The surface this nanobody covers is mostly helical, with a short stretch of strand alongside, and it mixes aromatic, aliphatic and charged side chains. It belongs to a plasmid stabilization protein from unclassified Bacteroidota, possibly a single domain of it.

Target sequence: MEIVWSERASQNLHHIYEYIAHDSVYYAERFVSKMVVSIEKQLISFPHTGRFVPELTHTPYHFLKEVIFGNYRILYNPDNLPHKITIIAVVHAKQKIQKLPIEDWVIE

Starting nanobody: QVQLVESGGGLVQPRGSLRLSCAASGFTIDNAFMSWYRQAPGKEREMVSTIFTKIDLINYSDSVKGRFTISRDNAKNTVYLHMNSLKPEDTAVYYCNARYGDEDPWGQGTQVTVSS

Predicted complex (target, then binder):
């Protein structure tokens, strides 16, 4: 089983890194690396451990699942391709998922 | 044990180029933050560039953006800093750093001197 980080998810991580790094590069590096390691370890072992994203239930994107790390929701597709799990986005828990341009994220 | 060894420093003229290398041993660089820092005399050590090798998340300080490029070669377990358009203010000792698990190794440093 392979974890693939989409371009959007990688950009989300870059933004999180930069935001934290203004105060502490050390903490930014620890936070981002711990997040990636934790997510990958969890999803490689248990691809379906996440819950379906409640805000997306009645949308074309109802198949997306999420796991949590700190104050972040990690949206992923457990069945994108055989033997691949795709991380679609990393968003702050306070963001309203229904207001995000999710259709742009799944164009890939 | 865990070691980082820098090389490729030297004396170069303004607007010249250099490539620094950081060879890692005792761990694989494929899931680490690999960084270049520099320290000029009388100044604090500052971040130059960093790469999170797992997803190739790359960042540059504003002072080097557009002039320096960080890259990696997992087969050689090595990270590079390609420095172009060098300026006298780039003169410093350049250090390689890694964050891998709870490890935070530093190299010994390599001197880069930009002079006319």
């Amino acid at each position: 089983m392979e974890i693939v980080w989409s371009e959007r998810a990688s950009q989300n991580l870059h933004h999180i890194y930069e935001y934290i790094a203004h105060d502490s590069v050390y903490y930014a590096e620890r936070f981002v690396s711990k997040m990636v390691v934790s997510i990958e370890k969890q999803l490689i072992s248990f691809p379906h451990t996440g819950r379906f994203v409640p805000e997306l239930t009645h949308t074309p994107y109802h198949f997306l699942k999420e796991v949590i790390f700190g104050n972040y929701r990690i949206l992923y597709n457990p069945d994108n391709l055989p033997h691949k799990i795709t991380i679609i986005a990393v968003v702050h828990a306070k963001q309203k998922i229904q207001k995000l341009p999710i259709e742009d994220w799944v164009i890939e | 044990q865990v070691q980082l060894v820098e090389s490729g420093g030297g004396l170069v003229q303004p607007r010249g180029s250099l490539r620094l290398s950081c060879a890692a041993s005792g761990f694989t660089i494929d899931n680490a933050f690999m960084s270049w820092y520099r320290q000029a005399p009388g100044k604090e050590r500052e971040m130059v560039s960093t790469i999170f090798t797992k997803i190739d998340l790359i960042n540059y300080s504003d002072s080097v953006k557009g002039r320096f490029t960080i890259s990696r070669d997992n087969a050689k377990n090595t990270v590079y800093l390609h420095m172009n358009s060098l300026k006298p203010e780039d003169t410093a000792v350049y250090y390689c750093n890694a964050r891998y698990g709870d490890e935070d190794p530093w190299g010994q440093g390599t001197q880069v001197t930009v002079s006319s």

Every structure and every effect on binding described here is predicted by computation, not measured. Residues are numbered sequentially along each chain, not by an antibody scheme. Each round edits the nanobody's baseline, the best design so far.

## Round 1: positions 57 and 99

Problem: What does Leu57Ile + Arg99Gln do to CDR2 and CDR3?

Solution: The pair scores level with the baseline and is dropped. Ile57 keeps leucine's contacts with target Leu13, His14 and Tyr17. Gln99 stays against target Tyr26 but gives up arginine's salt bridge to Glu29. New contacts elsewhere, including a hydrogen bond from binder Asn31 to target Glu40, may compensate.

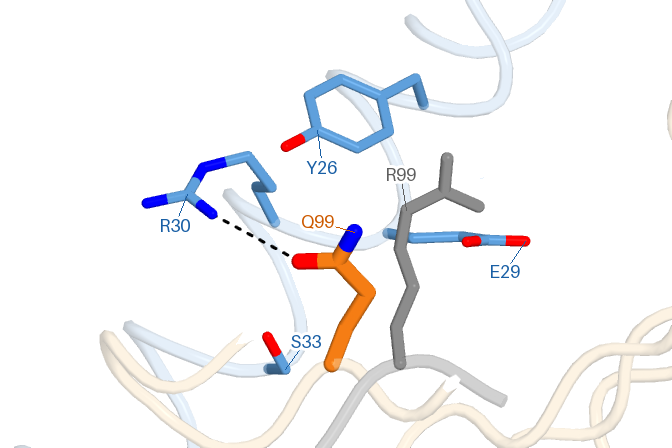
Arg99Gln beside target Tyr26, Glu29, Arg30 and Ser33, with the old side chain gray, the new one orange and the target blue. In every panel, a dashed line is a polar contact in that particular model; some don't hold up in repeat predictions, and the text doesn't count them.

## Round 2: positions 54 and 99

Problem: How does Lys54Arg + Arg99Gln fare?

Solution: It scores above the baseline, and both edits are carried forward. In CDR2, Arg54 keeps lysine's salt bridge to target Glu40, and its broad guanidinium group also hydrogen-bonds to the backbone of Ile3 on the strand. Gln99 rests against target Tyr26 and Glu29 without a salt bridge. The added bond is a plausible cause, but neither edit is tested alone.

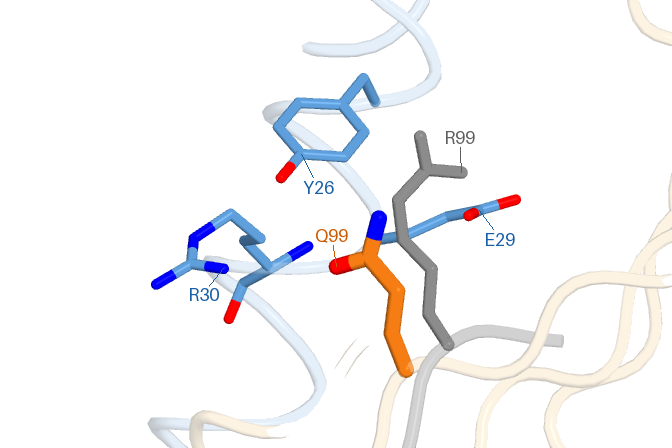
Arg99Gln with target Tyr26, Glu29 and Arg30.

## Round 3: position 54

Problem: What follows from Arg54Ile, which trades charge for hydrocarbon?

Solution: The design scores below the baseline. Ile54 meets target Trp5 but can form neither the salt bridge to Glu40 nor the bond to the Ile3 backbone. Nonpolar contact seems a poor substitute for those links.

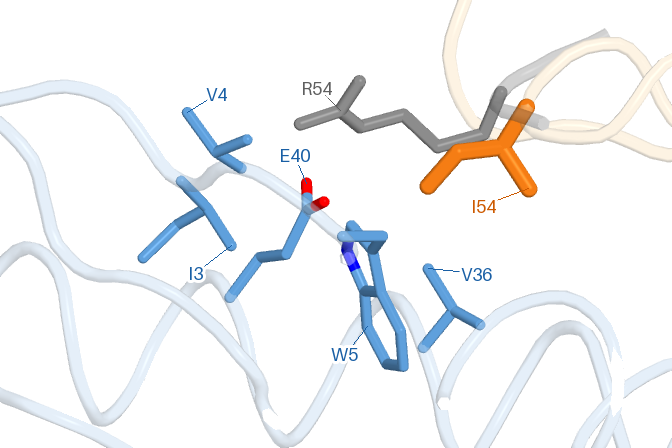
Arg54Ile with target Ile3, Val4, Trp5, Val36 and Glu40.

## Round 4: position 33

Problem: How does CDR1 respond to Phe33Ser?

Solution: This edit scores far below the baseline. The phenylalanine ring lies across target Tyr17, Glu29, Val32 and Ser33, whereas the binder's new serine only grazes Glu29 and Ser33. It probably leaves a hollow between the helices.

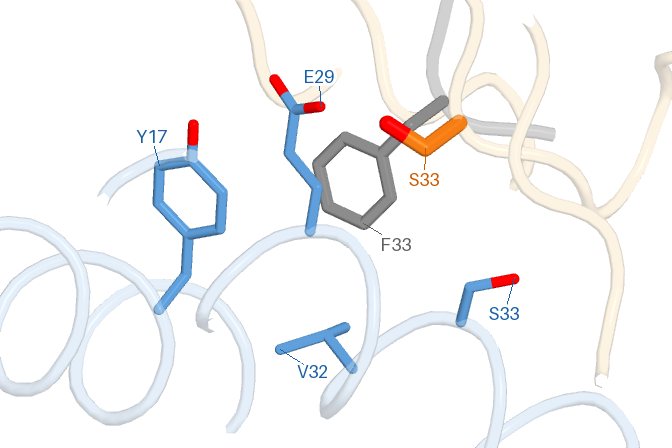
Phe33Ser with target Tyr17, Glu29, Val32 and Ser33.

## Round 5: position 52

Problem: What happens with Phe52Asn in CDR2?

Solution: The score falls below the baseline. Phe52 covers target Val32, Ser33 and Val36, while the smaller, polar asparagine makes no lasting contact. Binder Arg54 also loses its bond to target Ile3, so the ring may both bury the valines and position the loop.

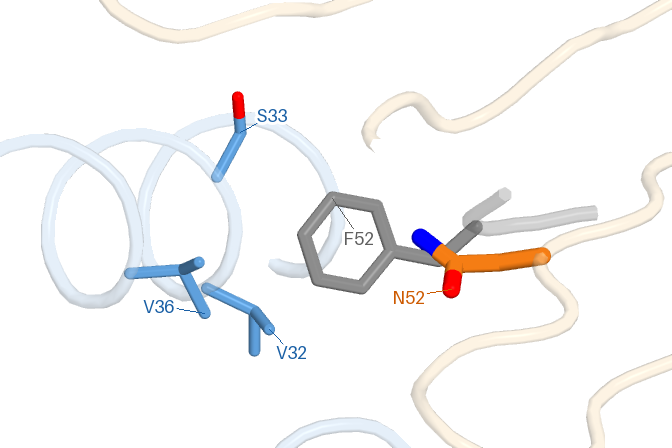
Phe52Asn with target Val32, Ser33 and Val36.

## Round 6: position 59

Problem: What does Asn59Asp, a change of charge at similar size, do in CDR2?

Solution: It scores above the baseline and is kept. Asp59 lies against target Tyr17, as asparagine does, and adds a hydrogen bond to it. A carboxylate is a good acceptor for a tyrosine hydroxyl, which may explain the gain.

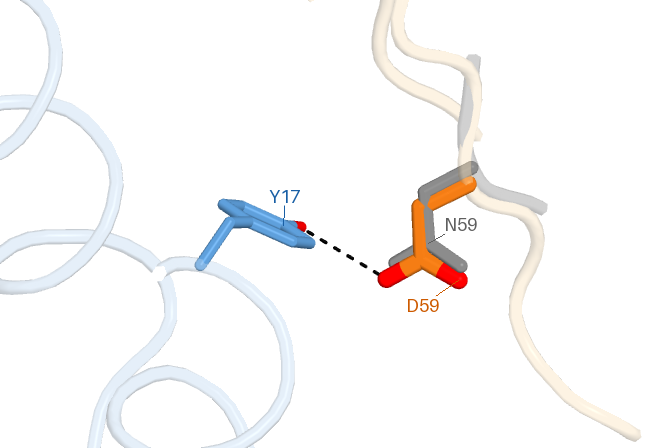
Asn59Asp with target Tyr17.

## Round 7: position 31

Problem: How does Asn31Tyr in CDR1 compare?

Solution: Tyrosine scores above the baseline and joins it. Like asparagine, it hydrogen-bonds to target Glu40, but it also lies against Val36, Val37 and Glu40 itself. The likely benefit is covering nonpolar helix surface while keeping the polar link.

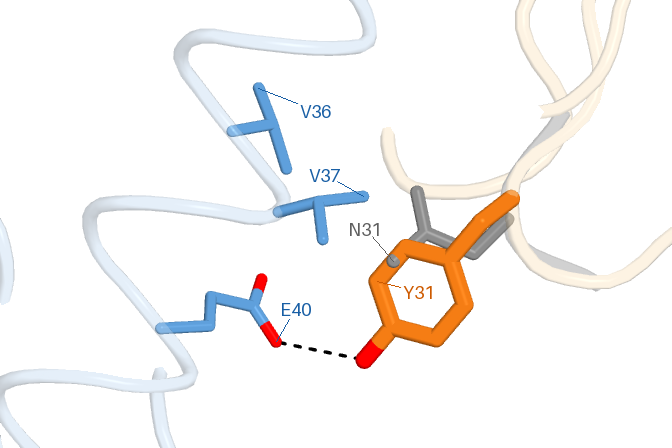
Asn31Tyr with target Val36, Val37 and Glu40.

## Round 8: positions 58 and 59

Problem: Where does Ile58Thr + Asp59Asn leave the design?

Solution: It scores about even with the baseline, which stays. Position 58 bonds to target His14 through its backbone either way. Asn59 still touches target Tyr17 but loses the hydrogen bond. The contacts do not explain why this costs nothing, so aspartate's advantage may be modest or depend on its neighbours.

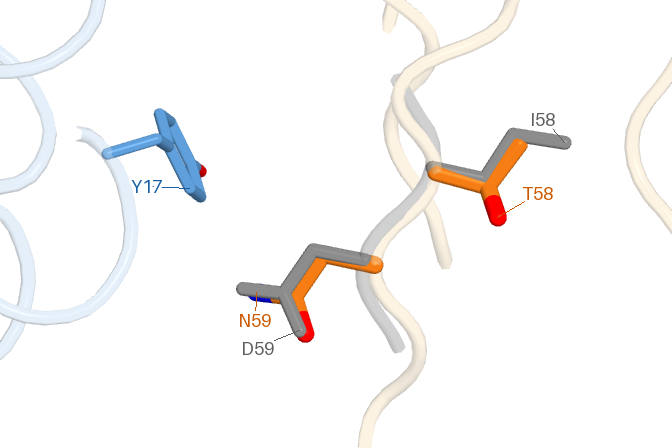
Ile58Thr + Asp59Asn with target Tyr17.

## Round 9: position 57

Problem: What is the effect of Leu57Ala?

Solution: The result scores far below the baseline. Leucine spans target Leu13, His14 and Tyr17, but alanine reaches only His14, and binder Asp59 no longer nestles against Tyr17. Since isoleucine keeps these leucine contacts in round 1, hydrophobic bulk appears to be what matters.

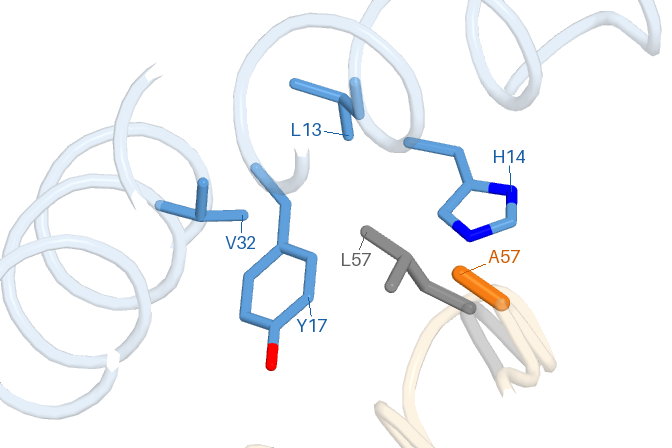
Leu57Ala with target Leu13, His14, Tyr17 and Val32.

## Round 10: position 58

Problem: What does Ile58Thr do by itself?

Solution: It scores on a par with the baseline and is not kept. The hydrogen bond to target His14 comes from the binder's backbone, which either residue can supply.

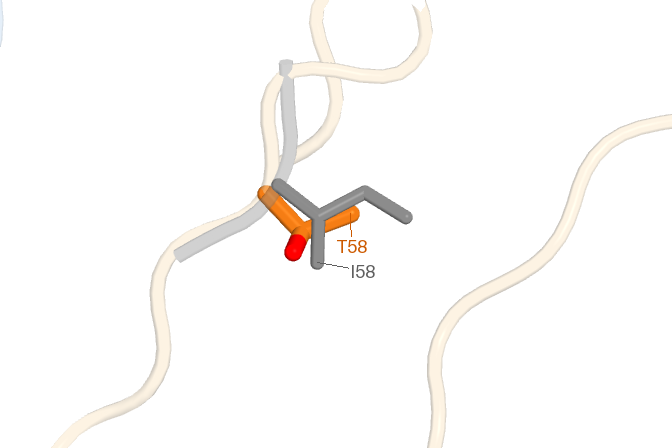
Ile58Thr, with no target residue near enough to draw.

## Round 11: position 54

Problem: How does Arg54Val fare?

Solution: Valine scores below the baseline. Like isoleucine, it touches target Trp5 and forfeits the links to Ile3 and Glu40. Binder Tyr31 also loses its hold on target Val36, Val37 and Glu40, suggesting that arginine helps organize this corner.

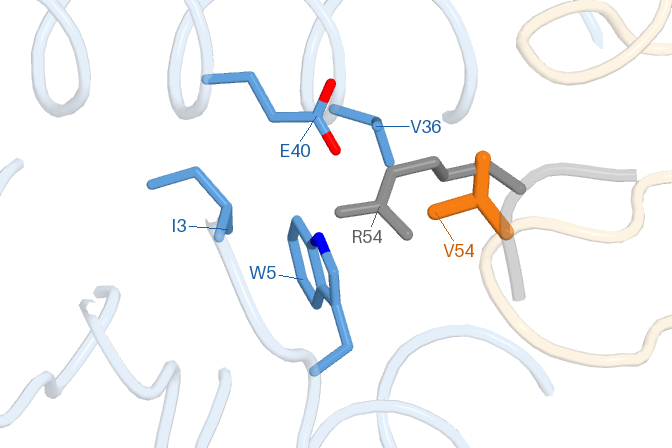
Arg54Val with target Ile3, Trp5, Val36 and Glu40.

## Round 12: position 55

Problem: What comes of Ile55Val in CDR2?

Solution: The score matches the baseline roughly, and isoleucine stays. Valine, one carbon smaller, lets go of target Ser10 but keeps Trp5 and Leu13. Those hydrophobic partners seem to be the important ones.

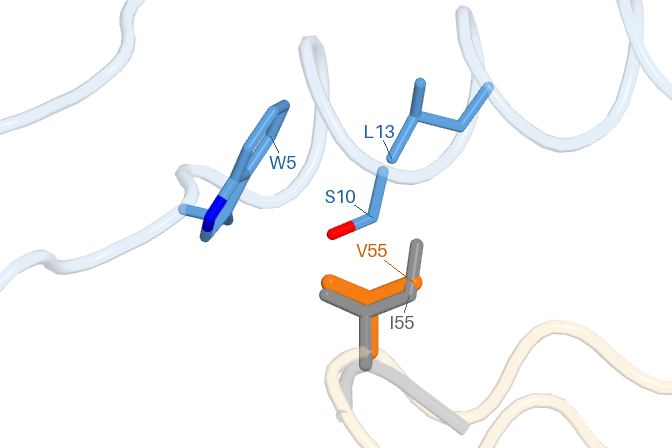
Ile55Val with target Trp5, Ser10 and Leu13.

## Round 13: position 30

Problem: What does Asp30Thr, removing a charge from CDR1, do?

Solution: It scores about the same as the baseline and is set aside. Neither side chain engages the target consistently, so the interface probably has little to gain or lose.

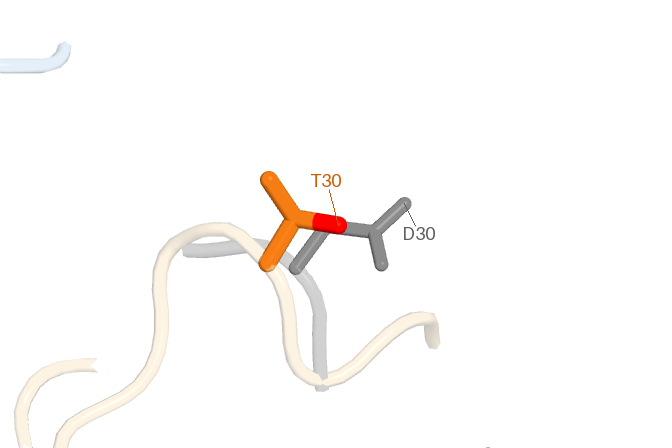
Asp30Thr, with no target residue near enough to draw.

## Round 14: positions 54 and 59

Problem: How does Arg54Tyr + Asp59Ser compare?

Solution: Together they score below the baseline. Tyr54 hydrogen-bonds to target Trp5 and Glu40 and touches Val36, but lacks the salt bridge and the bond to Ile3. Ser59 leaves target Tyr17 for a hydrogen bond to Glu18. The new contacts evidently do not repay the old, though the loss cannot be assigned to either edit.

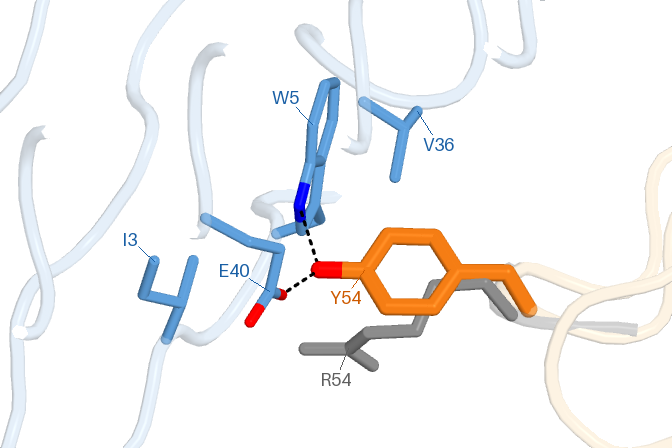
Arg54Tyr with target Ile3, Trp5, Val36 and Glu40.

## Round 15: positions 31 and 54

Problem: What happens with Tyr31Ile + Arg54Gly?

Solution: This design scores far below the baseline. Ile31 merely brushes target Glu40 and leaves Val36 and Val37, while Gly54 loses arginine's links and hardly reaches Trp5. Glu40 thus loses its polar partners at both positions, and binder Phe52 slips from target Val32 and Ser33. Either edit, or both, could be responsible.

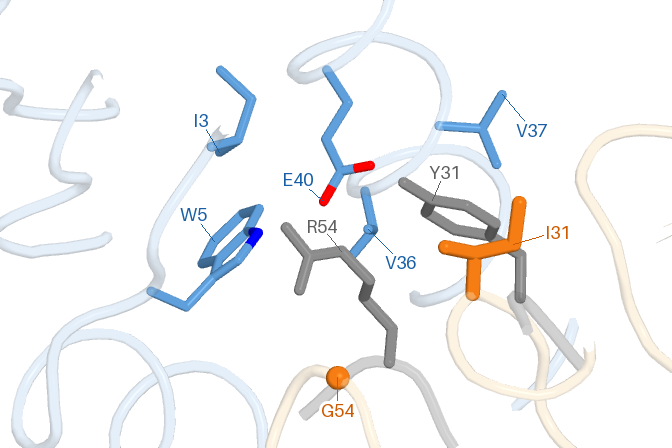
Tyr31Ile + Arg54Gly with target Ile3, Trp5, Val36, Val37 and Glu40.

## Round 16: position 55

Problem: What is the effect of Ile55Thr?

Solution: Threonine scores below the baseline. It keeps target Trp5 and Leu13 and loses Ser10, just as valine does, so the contacts alone do not explain the drop. The two have similar shapes, and the likely cost is a hydroxyl placed against hydrophobic neighbours.

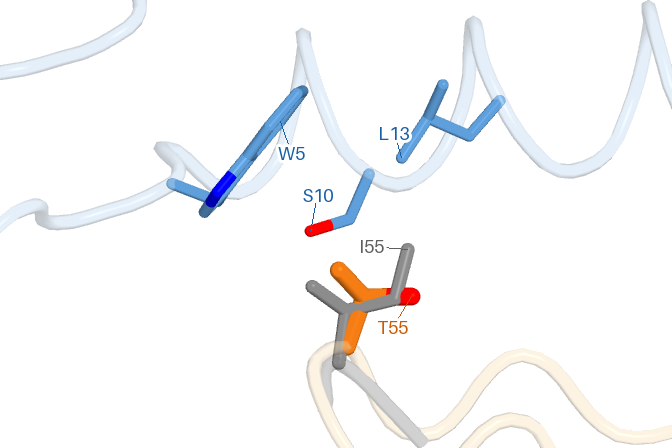
Ile55Thr with target Trp5, Ser10 and Leu13.

## Round 17: position 101

Problem: How does CDR3 respond to Gly101Ser?

Solution: The edit scores level with the baseline and is not adopted. Glycine and serine both only skim target Arg30, so the added hydroxyl appears to find no useful role.

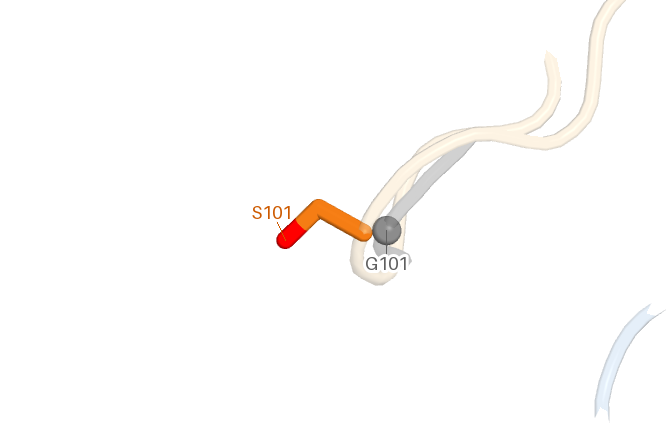
Gly101Ser, with no target residue near enough to draw.

## Round 18: position 33

Problem: What does Phe33Lys, exchanging a ring for a charge, do?

Solution: It scores far below the baseline. Lys33 forms a salt bridge with target Glu29 but abandons Tyr17, Val32 and Ser33. The nanobody settles into a different position, and its Ser35 and Thr50 lose their hydrogen bonds to Glu29. As with serine, the missing ring is the likely cause, and an ion pair does not make up for it.

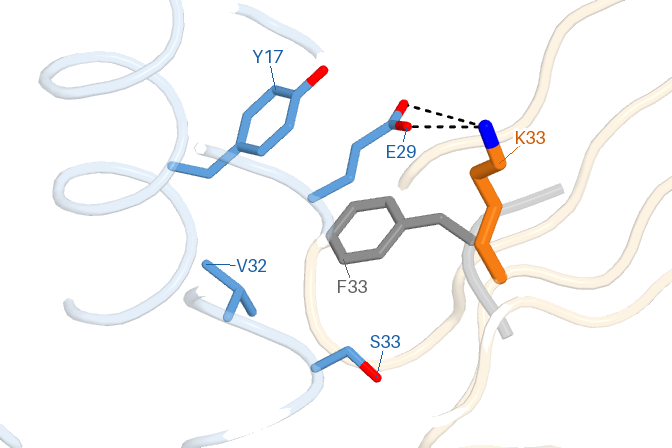
Phe33Lys with target Tyr17, Glu29, Val32 and Ser33.

## What this target wants from a binder

The best design is the baseline from round 7, carrying Asn31Tyr + Lys54Arg + Asn59Asp + Arg99Gln. It scores far above the start, and its interface is predicted with confidence.

Final nanobody: QVQLVESGGGLVQPRGSLRLSCAASGFTIDYAFMSWYRQAPGKEREMVSTIFTRIDLIDYSDSVKGRFTISRDNAKNTVYLHMNSLKPEDTAVYYCNAQYGDEDPWGQGTQVTVSS

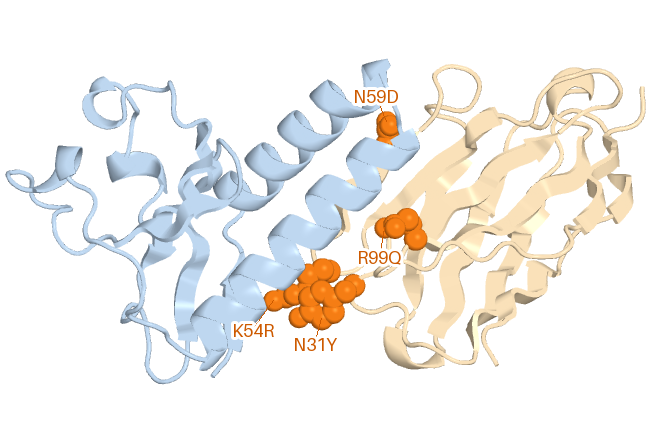
The final complex, with the target pale blue, the binder pale orange and side chains that differ from the start as orange spheres.

The predictions favor a hydrophobic core on the binder: Phe33 over target Tyr17 and Val32, Phe52 over Val32 and Val36, a bulky aliphatic residue at 57 against Leu13, His14 and Tyr17, and isoleucine or valine at 55 against Trp5 and Leu13.

Around that core they favor well-placed polar groups. Binder Arg54 links target Glu40 to the Ile3 backbone, and Tyr31 bonds to Glu40 while covering Val36 and Val37. Asp59 bonds to target Tyr17, though its advantage is less certain. In the final model, binder Ser35 and Thr50 also hydrogen-bond to target Glu29 and Asp102 pairs with Arg30, but no edit tests them. Positions 30, 58 and 101 tolerate the edits tried.

The predictions argue against shrinking the core or making it polar, against replacing Arg54 with an aliphatic residue, and against trading the ring at 33 for a salt bridge.